Mutations in a minibinder against a Nostoc beta/gamma crystallin family protein

The starting design was a 79-residue, three-helix minibinder modelled against a beta/gamma crystallin family protein from Nostoc, possibly a single domain of it. All structures and binding effects described here were computed, not measured.

Target sequence: MLNTKEYLNQLDTNLAVKKVDDEVAATYSGGRVYHTANPLDGDIILYTNPGFTGKALGIKATVVGQGDSNIGFTRGKLNGFNDKISSFIIKRGKWALYKAYKYGEFVTTYSSSQARLPSSIDNQLTSIKRVG

Starting binder sequence: SEEEAELFEEVSQAVNKAAYENHKDPDGPKARRAMRRLKKLIRKMKRKMSRKEYRKRLRQLKEVHEALLAGLSSSEDDD

The predicted pose of the binder on its target:
């Protein structure tokens, strides 16, 4: 049986010379932290279940030191993600994780995707900051 | 469309599930089931979306898939 990488690559065999993606999917960031319209556009993609499944929240942070002081709000409204995160995919950067708002109760940093958060922060993540 | 976005979310979840199960137990029963579901959903995505949209979404899936795999390899070594 083909593994997932082999299978996905096989699906592109009929692409001729393919140009770079021309769709504008991200909202304006100006180097700020923001929640992406398509979660897969995030520099980090937060998931509500272990194993990278469940509801997804994409967060873009283009400058080290930028952070999301409250992952449970998108543009001033509750989004349902506070204290719900159990896994994430990191596409870029190193991220500090916190159990309280505004970067309170630091737990640890990660620079790679985690299929299951440890019990010390699983379902407790509240804020996150890009530190690398 | 909204229906295409919901389908794409389902496809993305299936890619992640198949990748994770294959990492844990290559070619095991859970990995095989996850792969069958992924193939079914990919066929549906190809059927329901324009050729341009399908190719765009497939490129996104591959990018995220590579980040997922890189994390699984690093986690094993760093733990």
């Amino acid at each position: 049986m083909l593994n997932t990488k082999e299978y996905l690559n096989q699906l592109d065999t009929n692409l001729a010379v393919k140009k770079v993606d021309d769709e504008v999917a991200a909202t304006y960031s100006g180097g700020r932290v923001y929640h992406t319209a398509n979660p897969l556009d995030g520099d980090i993609i937060l998931y509500t279940n272990p194993g990278f499944t469940g509801k997804a929240l994409g967060i873009k942070a283009t400058v080290v030191g930028q952070g999301d002081s409250n992952i449970g709000f998108t543009r001033g409204k509750l989004n349902g993600f506070n204290d719900k995160i159990s896994s994430f995919i990191i596409k870029r950067g190193k991220w500090a994780l916190y159990k309280a708002y505004k970067y309170g109760e630091f737990v640890t940093t990660y620079s790679s995707s985690q299929a299951r958060l440890p019990s010390s922060i699983d379902n407790q993540l509240t804020s996150i900051k890009r530190v690398g | 469309s909204e229906e295409e976005a919901e389908l794409f979310e389902e496809v993305s979840q299936a890619v992640n599930k198949a990748a994770y199960e294959n990492h844990k137990d290559p070619d095991g029963p859970k990995a095989r089931r996850a792969m069958r579901r992924l193939k079914k959903l990919i066929r549906k995505m190809k059927r329901k979306m324009s050729r341009k949209e399908y190719r765009k979404r497939l490129r996104q899936l591959k990018e995220v898939h590579e980040a997922l795999l890189a994390g699984l390899s690093s986690s094993e070594d760093d733990d």

Binder helix 1 lay against target L40 and the loop around target F52, while helix 2 met target T4, Y7 and L11. Helix 3 ran across the target's N-terminal region and reached target L40, F52, I89 and K91. Each design below was made from the best one so far, called the reference, and compared with it. All mutations are in the binder.

Design 1. For the binder carrying Y20G+L61F, predicted association was strongly disfavored relative to the starting design. Y20 in helix 1 had rested against target G51 and A115, and L61 in helix 3 had grazed target L40. The mutant could not be placed with confidence, so neither the lost ring at 20 nor the added bulk at 61 could be singled out.

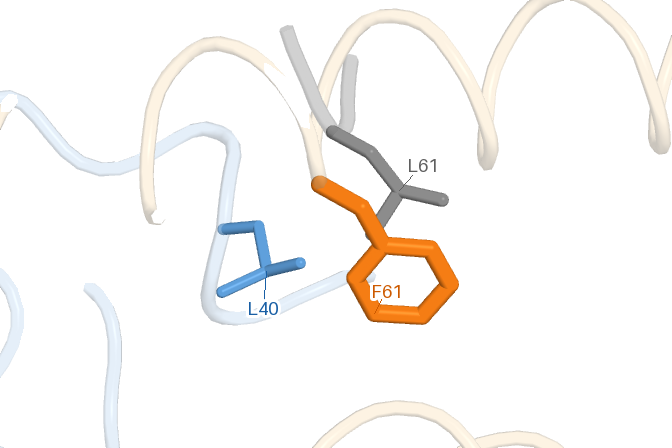
L61F beside target L40, with the old side chain in gray, the new one in orange and target residues in blue. Dashes in these pictures mark polar contacts in a single prediction; the text counts only contacts that most of the models share.

Design 2. For predicted binding, K39S+Y54V was essentially inconsequential. In helix 2, serine kept only a trace of the lysine's contact with target Y7. Position 54 in helix 3 stayed marginal, brushing target L15 instead of L11. The reference was unchanged.

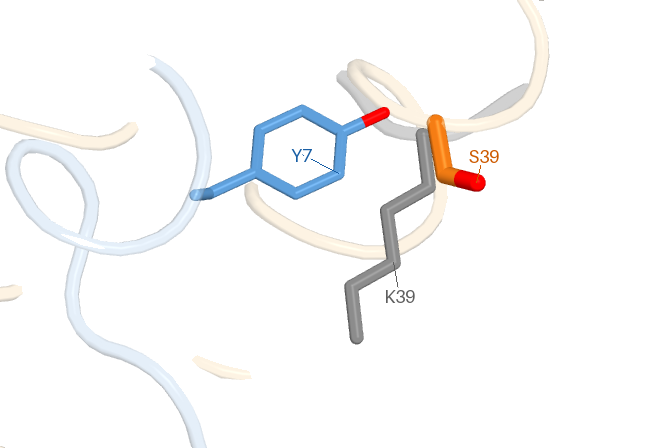
K39S beside target Y7.

Design 3. The Q13N variant was predicted to outperform the reference and replaced it. Like glutamine, the asparagine in helix 1 lay against target T53 and hydrogen-bonded to the backbone of target G54. The shorter amide may hold that bond with less loss of flexibility, although the contacts themselves did not explain the gain.

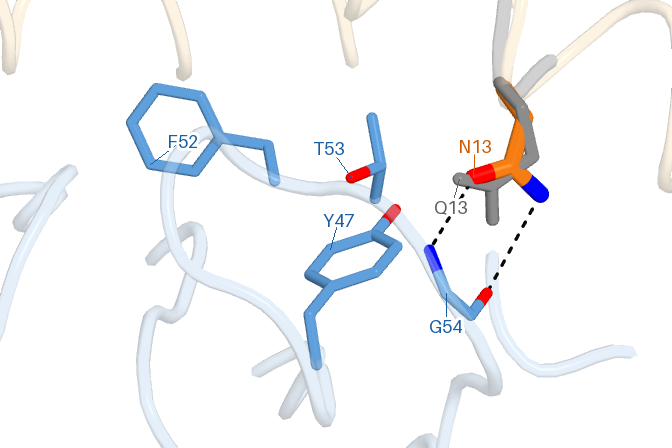
Q13N with target Y47, F52, T53 and G54.

Design 4. With I42M+L68A, modelled association was strongly disfavored. M42 in helix 2 still met target Y7 and L11, and A68 in helix 3 still met target F52 and I89. Elsewhere, binder N13 lost target T53, Y20 lost target A115, and H65 moved its hydrogen bond from target T4 to the K5 backbone. The altered hydrophobic shapes may have shifted the binder's seating.

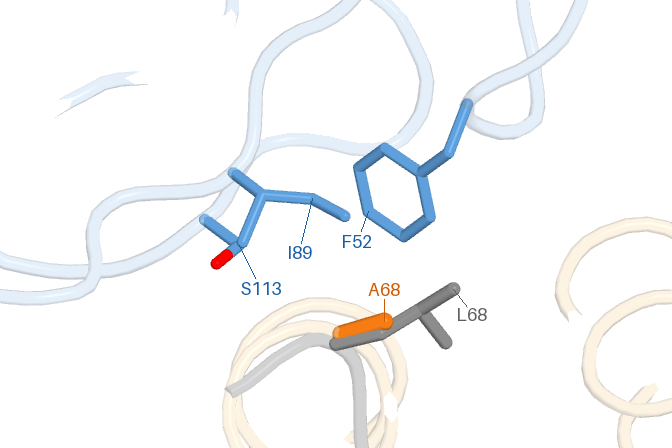
L68A with target F52, I89 and S113.

Design 5. K39R+E63L was very harmful to predicted binding. Arginine preserved the contact with target Y7, but leucine in helix 3 gave up E63's salt bridges to target K91 and R92 and only skimmed target V17. Losing the acid beside this basic patch was the likelier cause, though it was not tested alone.

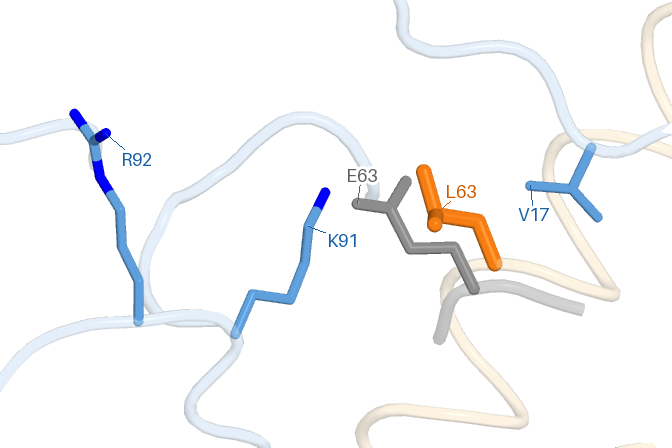
E63L with target V17, K91 and R92.

Design 6. The D27F+R51L variant underperformed the reference in the prediction. Loop residue D27 had only brushed target M1, and neither F27 nor either residue at 51 made a steady contact. Binder R55 gained target D12, while K62 lost target N9. These peripheral changes offered no clear explanation.

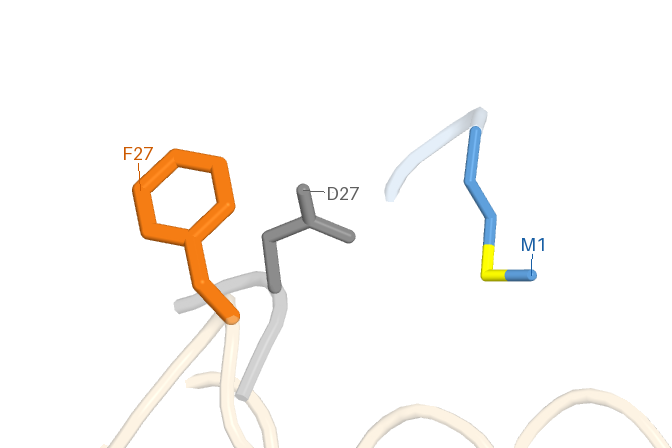
D27F near target M1.

Design 7. For the binder carrying Y20F+E63Y, computed association was far less favorable. F20 kept target G51 but lost A115. Y63 lay against target V20 and K91 but could form no salt bridge. As in design 5, an uncharged residue at 63 accompanied a large decline, suggesting that nonpolar contact was a poor substitute for the acid, though Y20F may also have contributed.

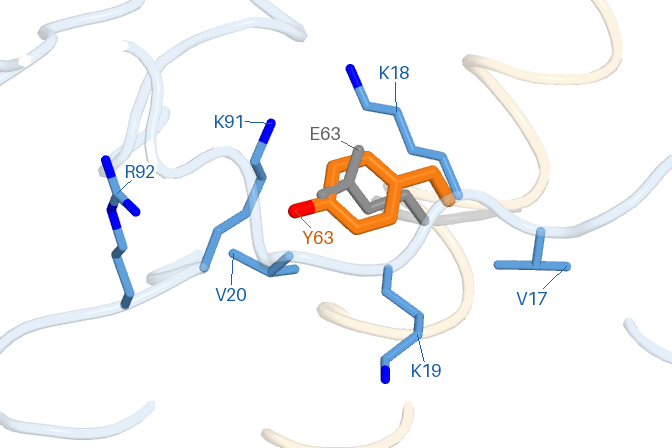
E63Y with target V20, K91 and R92.

Design 8. S75Q had no appreciable effect on predicted binding and was not adopted here. In the C-terminal tail, serine had made no steady contact, whereas the longer glutamine hydrogen-bonded to target Q114 and the backbone of target A115. Bonds from a flexible, exposed segment may do little more than replace bonds to water.

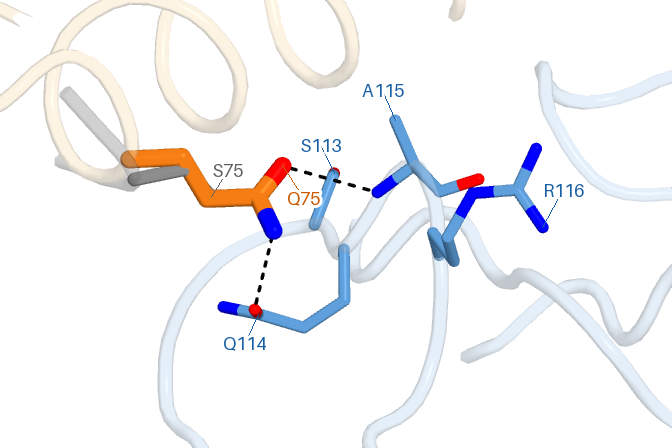
S75Q with target S113, Q114, A115 and R116.

Design 9. The N13R+Q60K variant's predicted binding fell far below the reference. R13 lost target T53 and the hydrogen bond to the target G54 backbone. In helix 3, Q60 had hydrogen-bonded to target N38 and D41; lysine formed a salt bridge with D41 but also approached the like charge of target K91. Either replacement of a neutral amide could have been costly.

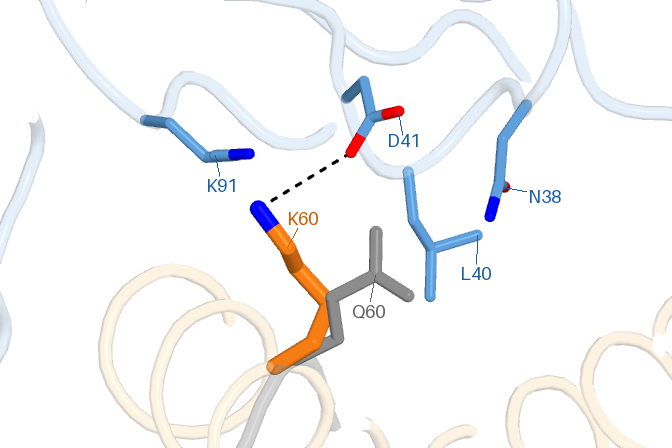
Q60K with target N38, L40, D41 and K91.

Design 10. With D27E+L72S, association was strongly disfavored in the model, which found no reliable placement. D27 had been marginal, whereas L72 in helix 3 had covered target F52. Putting a small polar residue against that ring was a more plausible cause than lengthening a loop acid, but the two were not separated.

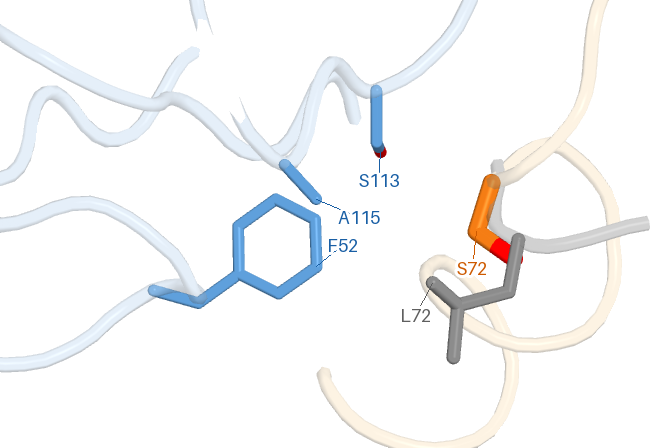
L72S with target F52, S113 and A115.

Design 11. For predicted binding, K39P+S75Q was beneficial, and both mutations entered the reference. P39 kept the contact with target Y7, Q75 reached target Q114, and binder A19 gained target T4. Because S75Q alone had been neutral, the result pointed to K39P or the combination. Proline usually strains a helix, but its compact ring can sit well against an aromatic side chain.

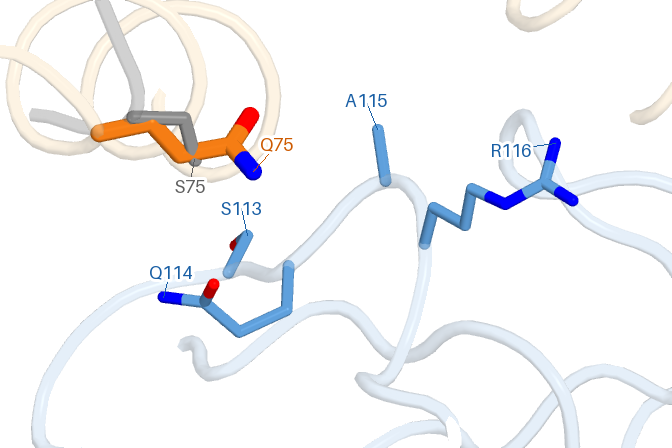
S75Q with target S113, Q114, A115 and R116.

Design 12. The L68A variant was predicted to underperform the reference. Alanine still touched target F52 and I89, but binder A19 lost target T4. In this background, a methyl group probably filled the hydrophobic site less completely than leucine.

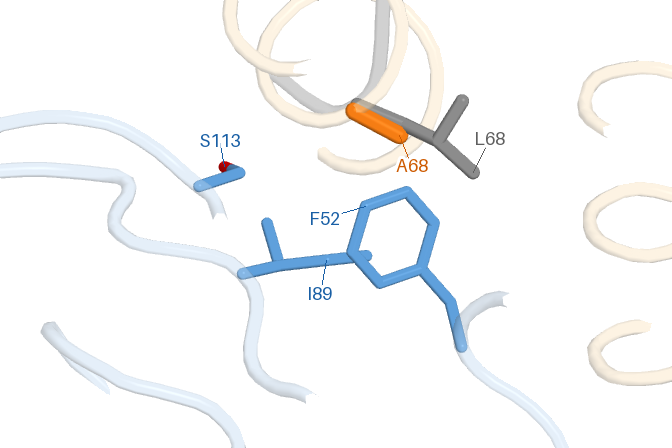
L68A with target F52, I89 and S113.

Design 13. For the binder carrying A67Y+L68A, predicted association was favored, and this became the reference. Y67 in helix 3 retained alanine's contact with target K91 and its backbone hydrogen bond to target S113, while A68 stayed against target F52 and I89. Binder Y20, R59 and Q60 gained target P50, V20 and L40, respectively, although N16 lost its bond to target Y47. Since L68A alone had been harmful, tyrosine evidently made the difference, perhaps by covering more of the lysine's aliphatic stem. Whether it needed the smaller neighbor was not tested.

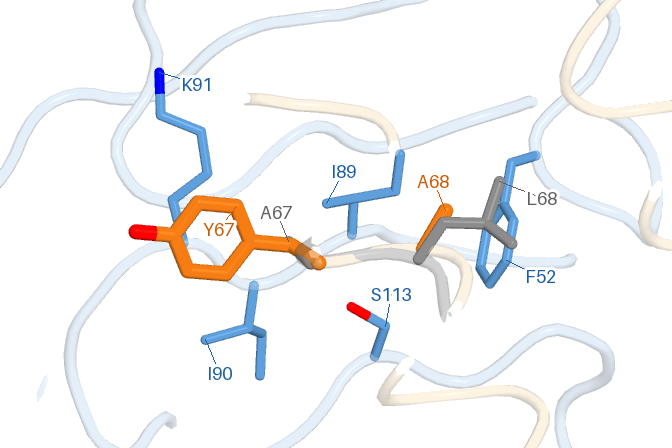
A67Y+L68A with target F52, I89, I90, K91 and S113.

Design 14. K62H+Q75M was harmful to modelled binding. H62 in helix 3 still touched target L8 but lost the lysine's hydrogen bond to its backbone. M75 lay against target A115 and R116 without the bonds glutamine had made to their backbone. Binder E9 also lost its salt bridge to target K55. The decline was consistent with fewer polar anchors.

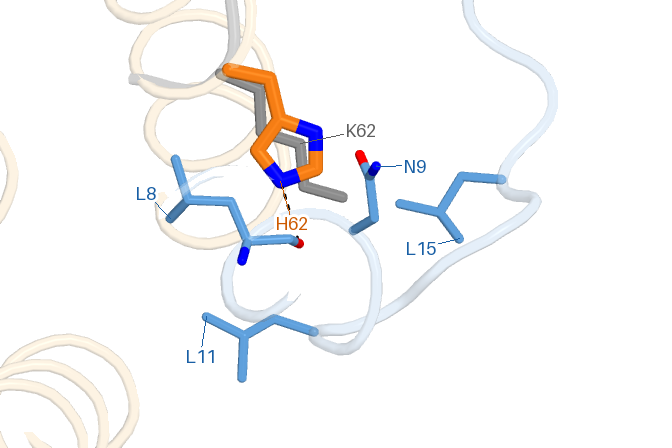
K62H with target L8, N9, L11 and L15.

Design 15. The E9G variant's predicted binding paralleled the reference, which was retained. Glycine in helix 1 removed the salt bridge to target K55, and binder K62 lost its bond to the target L8 backbone. Neither interaction therefore seemed essential, which also weakened them as explanations for design 14.

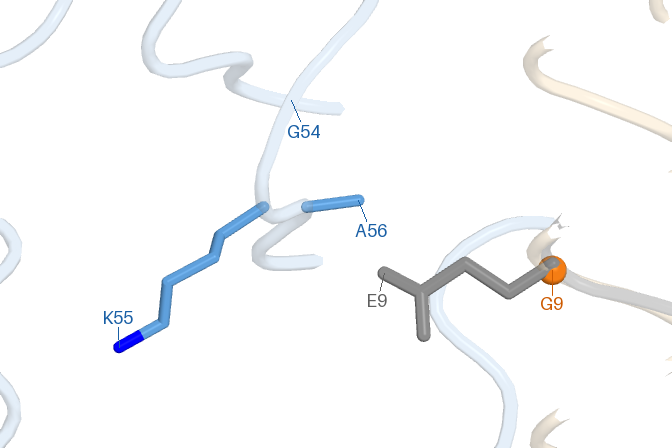
E9G with target G54, K55 and A56.

Design 16. With K62R+L69N, predicted association was strongly disfavored. Arginine kept the bond to the target L8 backbone and added contacts with target N9 and L15. N69 in helix 3 largely lost leucine's contact with target K5, and binder H65 lost its bond to target T4. Reduced nonpolar cover of the K5 stem may have outweighed the additions, though arginine could not be excluded as a cause.

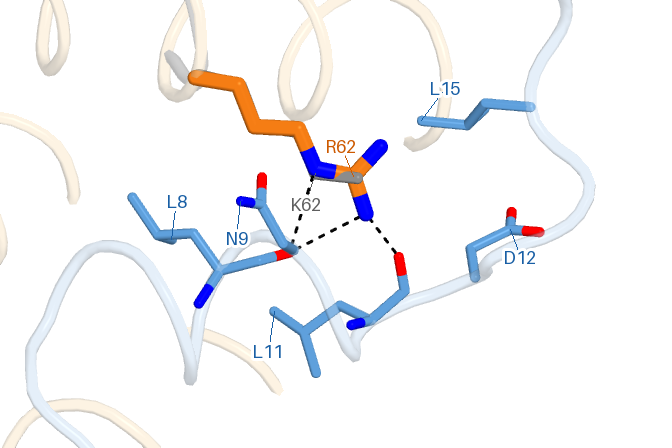
K62R with target L8, N9, L11, D12 and L15.

Design 17. For computed binding, A19T+Q60E was very harmful. Position 19 in helix 1 remained in faint contact with target T4. E60 kept the hydrogen bond to target N38 but placed a negative charge beside target D41, its former bonding partner. Together with design 9, this suggested that a site flanked by target D41 and K91 suits a neutral amide better than either charge.

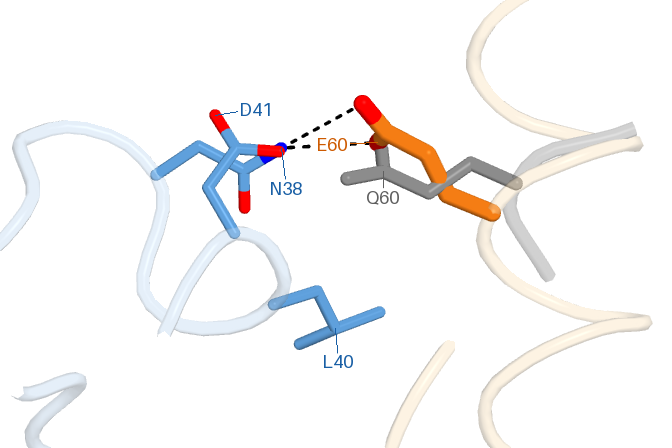
Q60E with target N38, L40 and D41.

Design 18. The P39A variant was predicted to underperform the reference. Alanine made only faint contact with target Y7, and binder I42 lost that residue, although M35 gained it. Proline thus mattered in its own right, possibly by shaping helix 2 against the ring. Contact at 39 alone seemed insufficient as an explanation, since serine had weakened it without apparent cost in design 2.

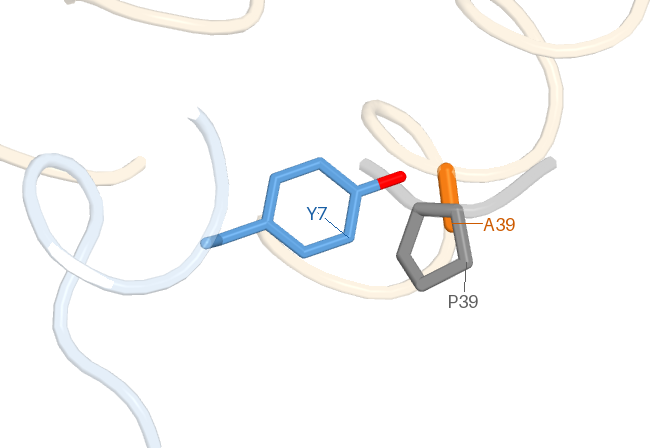
P39A beside target Y7.

The best design overall was design 13, carrying Q13N+K39P+A67Y+L68A+S75Q. Its interface was modelled with confidence, and its predicted binding was far better than that of the starting design.

Final binder sequence: SEEEAELFEEVSNAVNKAAYENHKDPDGPKARRAMRRLPKLIRKMKRKMSRKEYRKRLRQLKEVHEYALAGLSSQEDDD

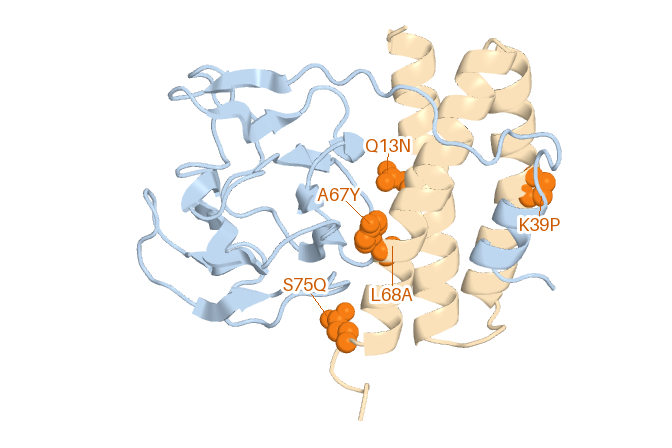
The final complex, with the target in pale blue, the binder in pale orange and side chains that differ from the start as orange spheres.

The predictions favored a binder that covers two largely nonpolar regions of this target. Target Y7, L8 and L11 were met by binder L38, P39, I42, L58, L61 and H65, with proline preferred to alanine at 39. Target L40, F52 and I89 were met by F8, V64, A68 and L72. Tyrosine was favored at 67 against target K91, and alanine at 68 succeeded only alongside it. Among polar positions, the clearest preference was for asparagine at 13, bonded to the target G54 backbone.

Evidence from paired mutations also favored keeping a neutral amide at 60, an acid at 63, tyrosine at 20, and leucines at 69 and 72 against target K5 and F52. The changes to avoid were a charge at 60, loss of the charge at 63, and polar replacements for those leucines. Exposed polar contacts from positions 9 and 75 made little predicted difference on their own.